Target, a DUF6883 domain-containing protein from Cyanobacteriota: MLPHADHAIVDEAKICDYLLSDTHPVGRFKARVFRSLGYTVESWTRLRDDLLHHGQTGTVQRIEMSAYGMKVVISATLKGPNGSARPFRTVWLIPDHSNQPRLVTAFPE

Starting design, an 81-residue minibinder: MRELEDLYELSREDRGILFREVLRAIRRRRGRFTERDFAEMIARKYEKHPKFVEPEMRGEELEFLRRLFRAALREYRRRGR

Structure prediction before any mutation:
């Protein structure tokens, strides 16, 4: 279980300028998958809320300590607005001395 | 497969596209493009988007991009010249 999952955040910039970005050097490839599930920048809060739920309810696959804190990888199905569902991983960082997980990235399994 | 690789794992096709883009950048500079030069170029691109100043995101993504750069540089050198 993601520690402090009820305090987790997903920044608007992470969604709009990375995960749904058509121009980010890496994110653009992930954006293609999210768009295939029906996510849009105009309704970015739906993806935010679905990723928060994913982190709150998914299975911990790995916990790893890093220079910036504890990283937690979560696996679960992500069902998009168009009804399509795919297995996904989310990666969360809990900074040292913090009780607020922050989304780092998300990608299909 | 390692967690770091999983964080930035792309399909084989998508990795190929990005690899060729990096290889093209190396070719334009006739191989005088170091890993440090590449990292600085990427950092400047992300500075135009303030949300990319998050250290954890930049560190992990930069490491993936550095590995890709090293592979492209090896390919450039393997083709000789």

The site on the target mixes nonpolar surfaces, including Y18, P25, V26, F29, Y68 and F107, with the basic residues K14, R28, K30, R32 and K71 and the acidic D11 and D17. The binder meets it with three helices and their adjoining loops. Every structure and binding outcome here is a computer prediction, with nothing measured in the lab. All mutations are in the binder, and each candidate is built from and compared with the current lead, the best design so far.

Problem: What does F52A, in the loop before helix 3, do to the starting design?

Solution: It is predicted to boost binding, and this candidate becomes the current lead. F52 rests against target D17 and H24. Alanine gives up H24, keeps D17 and makes a backbone hydrogen bond to target K14. Binder V53 and E61 also gain contacts with target Y18, and binder E9 with target F107. Removing the bulky ring may let the loop settle closer.

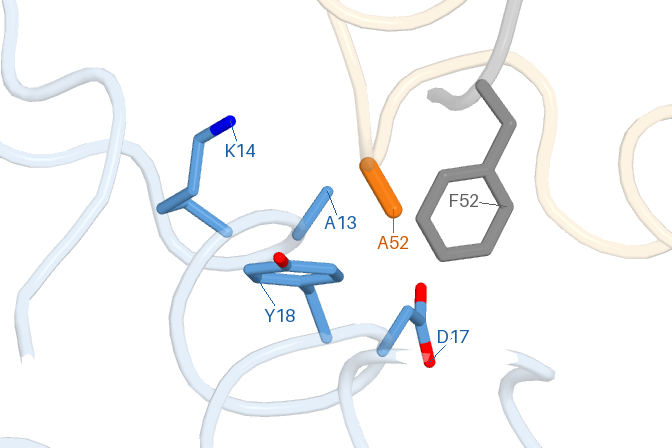
F52A near target A13, K14, D17 and Y18, with the old binder overlaid on the new pose, the old side chain gray, the new one orange and target residues blue. These views use one predicted model apiece and draw its polar contacts as dashes; the text counts only contacts that most of the models share.

Problem: How does Y8F, in the opening loop, fare alongside E61K in helix 3?

Solution: The pair is predicted to diminish binding sharply and is dropped. In the current lead, Y8 only grazes target F107, while E61 hydrogen-bonds to target Y18 and lies against Y18 and V26. The candidate cannot be placed confidently, so its contacts are unknown, but replacing a hydrogen-bond acceptor with a positive lysine is a plausible cause.

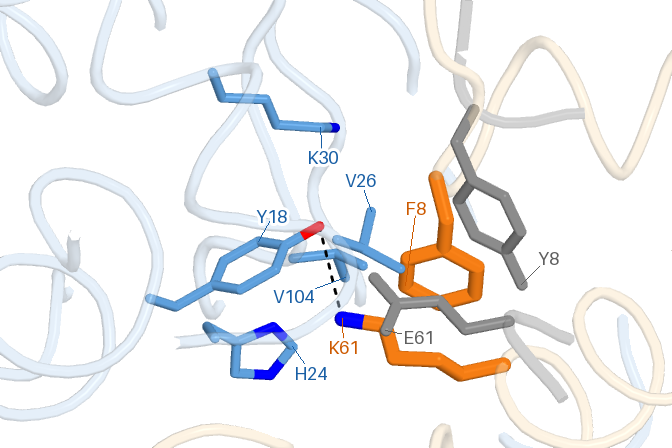
E61K and Y8F, shown with target Y18, H24, V26, K30 and V104.

Problem: What if E21A in helix 1 is combined with E60Q in helix 3?

Solution: Predicted binding falls steeply, and the current lead stands. E21 normally forms a salt bridge with target R28, and E60 with target K71. Neither replacement is charged, and no reliable pose emerges. Losing these attractions probably hurts, though the cost cannot be divided between them.

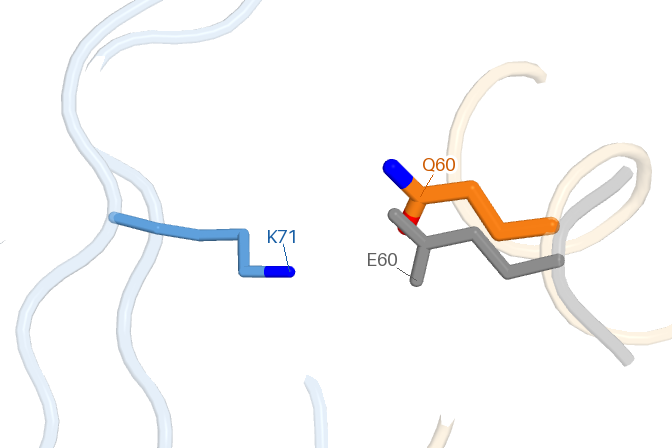
E60Q beside target K71.

Problem: What happens when Y8F is paired with I17E in helix 1?

Solution: This combination is predicted to boost binding greatly, and both mutations enter the current lead. Like isoleucine, E17 lies against target F29, but it adds a salt bridge to target R32. Glutamate suits such a spot because its carbon stem can cover a ring while its tip reaches a charge. F8 still only grazes target F107, so I17E is the likelier contributor, although it is not tested alone. The result also points toward E61K as the trouble in the earlier pairing.

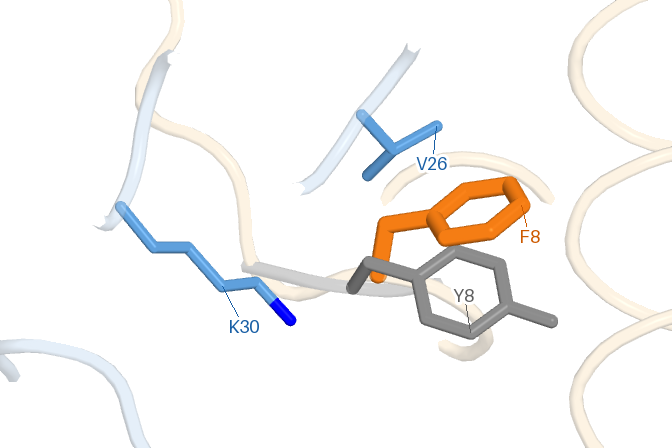
Y8F with target V26 and K30.

Problem: What comes of L7Y in the opening loop plus G59E in helix 3?

Solution: Together they are predicted to boost binding, and both are carried forward. Neither L7 nor G59 holds a steady target contact in the preceding lead. Afterward, Y7 just brushes target V26 and E59 still has no partner, so the contacts do not explain the gain. Glutamate favors a helix more than glycine does, which might help.

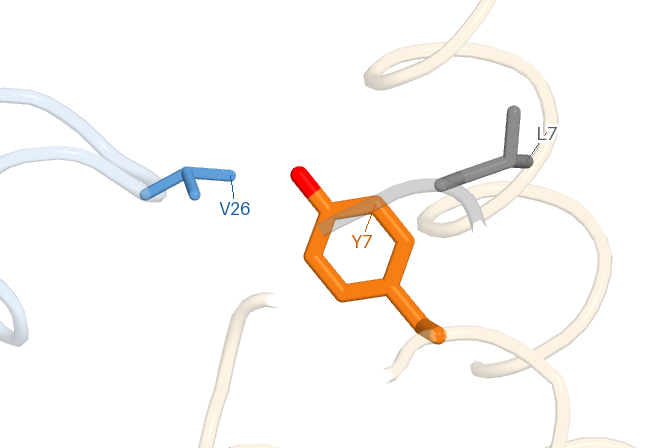
L7Y near target V26, with the old binder overlaid on the new pose.

Problem: Does shortening an acid in helix 3, with E56D, make a difference?

Solution: Predicted binding is essentially unchanged, so the current lead keeps E56. Glutamate hydrogen-bonds to target S66 and leans on target Y68. Aspartate retains Y68 and trades the hydrogen bond for a salt bridge with target K71, apparently an even exchange.

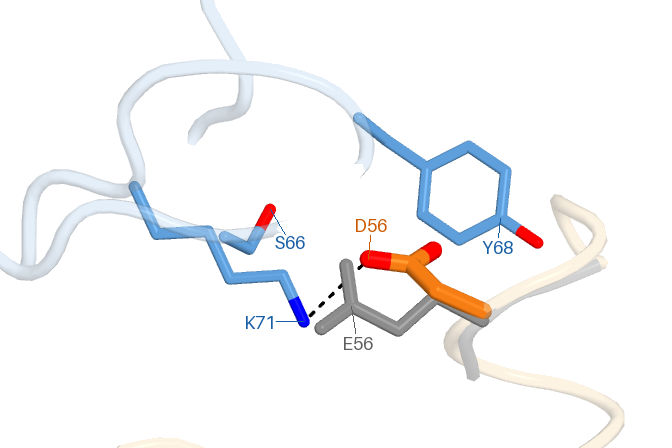
E56D among target S66, Y68 and K71.

Problem: How does the design respond to L65P in helix 3?

Solution: The mutation is predicted to diminish binding severely and is set aside. Proline still touches target V26, as leucine does, but the binder shifts. Despite new contacts around target H24 and P25, binder E17 loses its bridge to R32, Y46 its contact with P25, and A52 its hydrogen bond to K14. Proline lacks the backbone NH a helix relies on, so distortion could explain these distant losses.

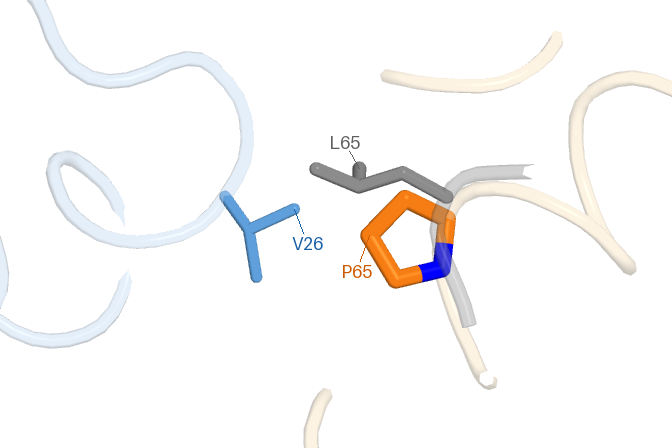
L65P beside target V26, with the old binder overlaid on the new pose.

Problem: What about L18I in helix 1 together with L62R in helix 3?

Solution: These mutations are predicted to diminish binding, and neither is kept. Position 18 sits against target F29 with either side chain, and position 62 has no stable target contact before or after. The contacts leave the decline unexplained, though isoleucine's branching or arginine's charge might disturb the binder's own packing.

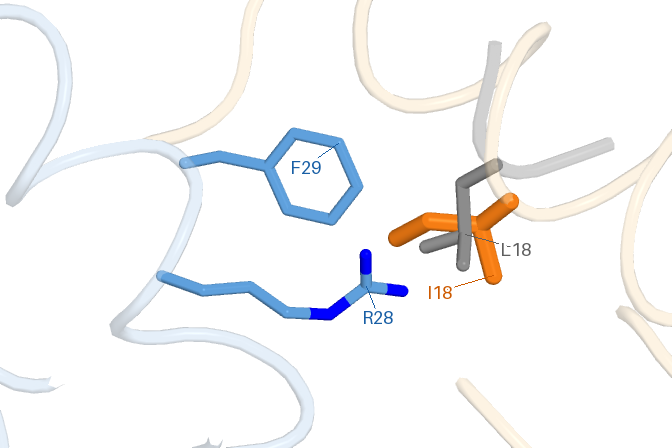
L18I next to target R28 and F29.

Problem: Where do two loop mutations, E9Q and E54V, take the design?

Solution: Modelled binding drops a long way, leaving the current lead in place. Q9 stays against target F107 but loses E9's salt bridge to target K30. V54 escapes E54's repulsion from target D11, yet forfeits its bridge to K14 and only skims K14 and V104. Binder H49 also rearranges its contacts around target D17. The lost charge pairs seem to outweigh any relief.

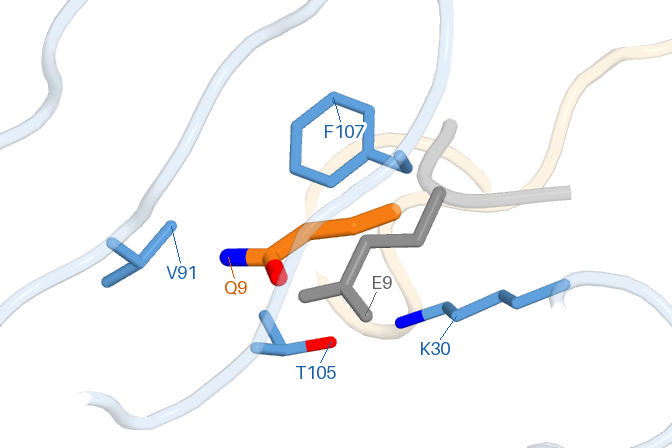
E9Q with target K30, V91, T105 and F107.

Problem: What is the effect of E21Q in helix 1 with E56M in helix 3?

Solution: The candidate is predicted to diminish binding and is not adopted. Q21 still reaches target R28, but with a hydrogen bond in place of a salt bridge. M56 loses the hydrogen bond to target S66 and lies across Y68, K71 and V104. The added nonpolar contact apparently fails to make up for the weakened polar interactions, though either mutation could be responsible.

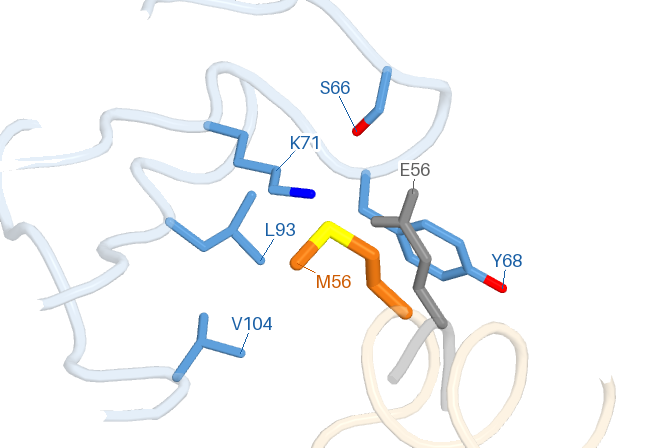
E56M amid target S66, Y68, K71, L93 and V104.

Problem: How do L10H in the opening loop and E21K in helix 1 perform?

Solution: They are predicted to diminish binding heavily, so both are discarded. L10 nestles against target V26, F29 and K30, whereas histidine offers just a hydrogen bond to K30. K21 puts a positive charge beside target R28, turning attraction into repulsion. The binder moves, its opening loop finds new contacts, and its D14 loses target F29 and R32. Either mutation could drive that shift.

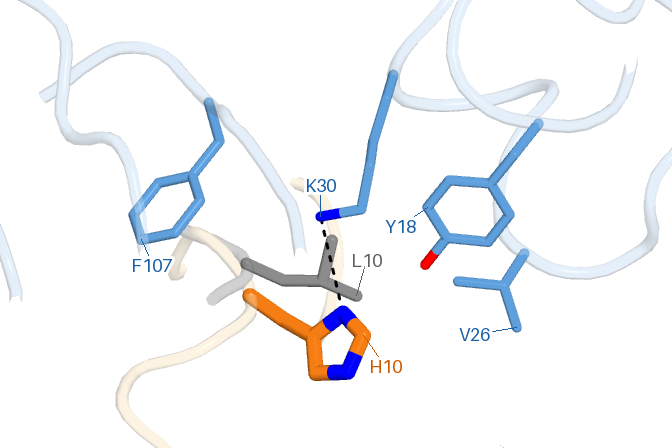
L10H near target Y18, V26, K30 and F107, with the old binder overlaid on the new pose.

Problem: What follows from F8M and E54W, both in loops?

Solution: A large loss of binding is predicted, and the current lead holds. M8, like F8, makes only glancing contact. W54 rests on target R102 but cannot replace the salt bridge to K14, and neighboring binder V53 loses target Y18. Both candidates that remove E54 fare badly, suggesting that its charge matters, although each carries another mutation.

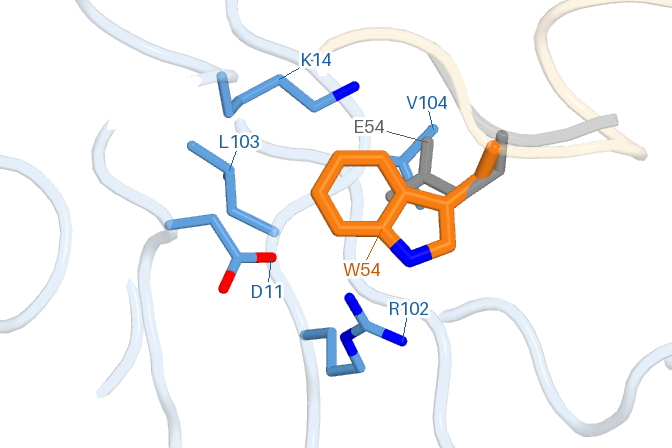
E54W with target D11, K14, R102, L103 and V104.

Problem: Suppose D14E in helix 1 arrives with A52K in the loop before helix 3: what then?

Solution: This is predicted to diminish binding drastically, and the pair is left behind. In the current lead, D14 touches target F29 and pairs with R32, while A52 sits against target D17 and bonds through the backbone to K14. The candidate has no dependable pose to inspect. A longer acid might spoil the geometry at R32, or lysine might crowd a spot where alanine outperforms phenylalanine.

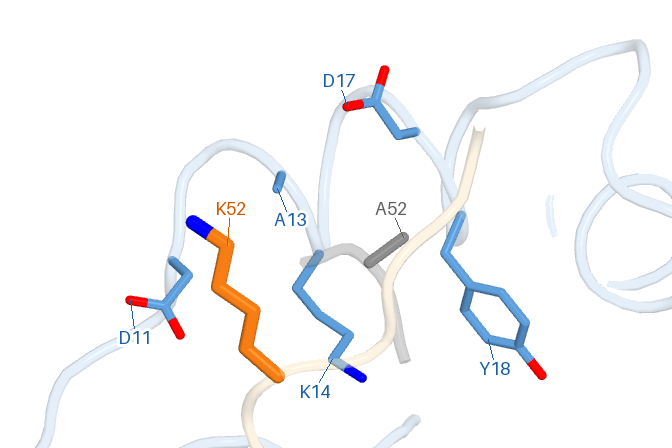
A52K near target D11, A13, K14, D17 and Y18, with the candidate overlaid on the earlier design's pose.

Problem: How do E9D in the opening loop and Y46F in helix 2 compare with the current lead?

Solution: They are predicted to diminish binding and are not retained. D9 keeps target F107 but lacks the bridge to K30, perhaps because it is one carbon shorter. F46 covers target H24 and P25 just as tyrosine does. The missing bridge is the more visible explanation, but a role for the tyrosine hydroxyl cannot be excluded.

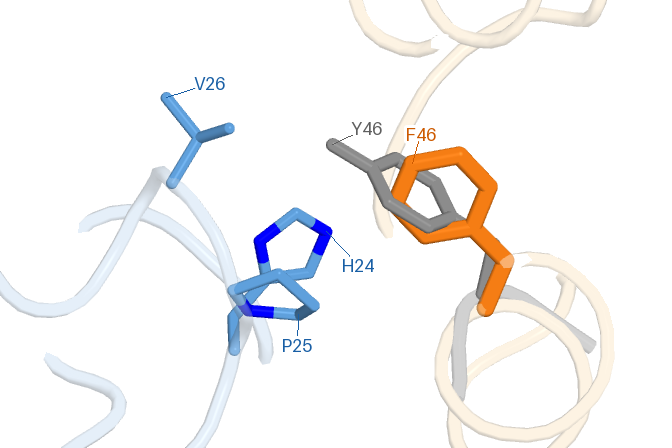
Y46F beside target H24, P25 and V26.

Problem: What does M57A do in helix 3?

Solution: Computed binding holds about level, and M57 stays. Methionine lies against target Y18, V104 and T105, whereas alanine scarcely reaches V104. The contacts do not explain why so little changes, a reminder that touching the target need not mean contributing much.

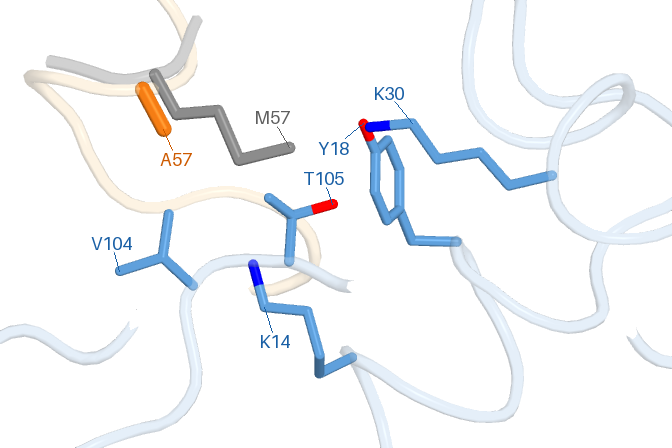
M57A with target K14, Y18, K30, V104 and T105.

Problem: What results from D14R in helix 1 and E56V in helix 3?

Solution: The two are predicted to diminish binding strongly, and neither is taken up. No trustworthy pose is found. Arginine replaces the acid paired with target R32, inviting repulsion, while valine cannot make E56's hydrogen bond to target S66. The charge reversal is a reasonable suspect, but its effect is not isolated.

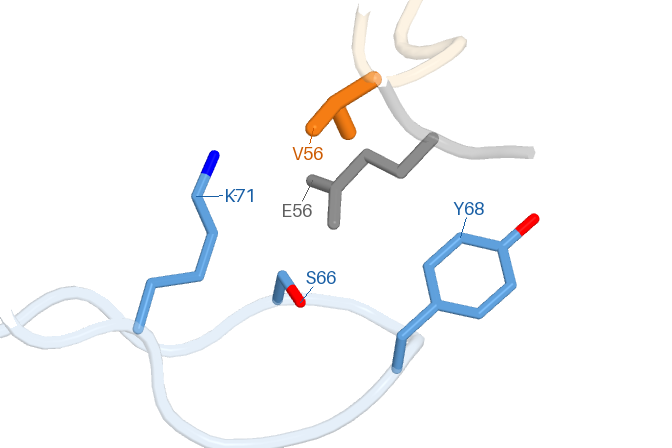
E56V near target S66, Y68 and K71, with the candidate overlaid on the earlier design's pose.

The best design overall carries L7Y, Y8F, I17E, F52A and G59E. Its interface is modelled with confidence, and it is predicted to bind far better than the start.

Its sequence: MRELEDYFELSREDRGELFREVLRAIRRRRGRFTERDFAEMIARKYEKHPKAVEPEMREEELEFLRRLFRAALREYRRRGR

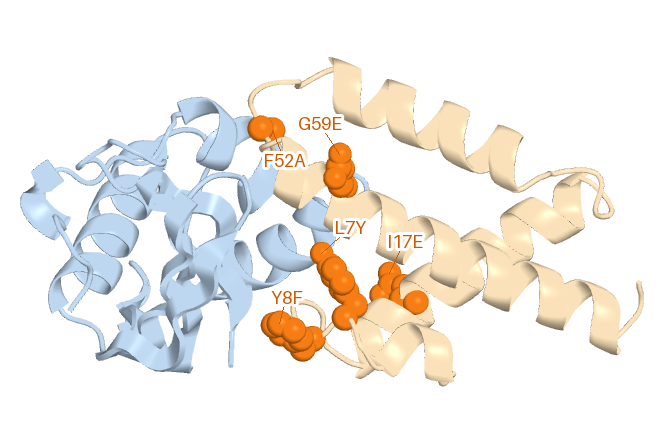
The whole final complex, with the target pale blue, the binder pale orange and side chains that differ from the start as orange spheres.

For this target, the predictions favor acids facing its basic residues: binder E9 with target K30, D14 and E17 with R32, E21 with R28, E54 with K14, and E60 with K71. The evidence comes from paired mutations, so the pattern is firmer than any single assignment.

Nonpolar contact accompanies those charges. Binder L10, L18 and L65 cover target V26 and F29, an aromatic ring at binder position 46 meets target H24 and P25, and binder E61 both rests on and hydrogen-bonds to target Y18. Small alanine is favored at binder position 52, while 56 accepts either acid and 57 tolerates alanine.

The predictions argue against neutralizing or reversing the interface acids, putting bulk at position 52, or placing proline at position 65 within helix 3. They favor intact helices that cover the target's V26 and F29 and hold acids within reach of the surrounding lysines and arginines.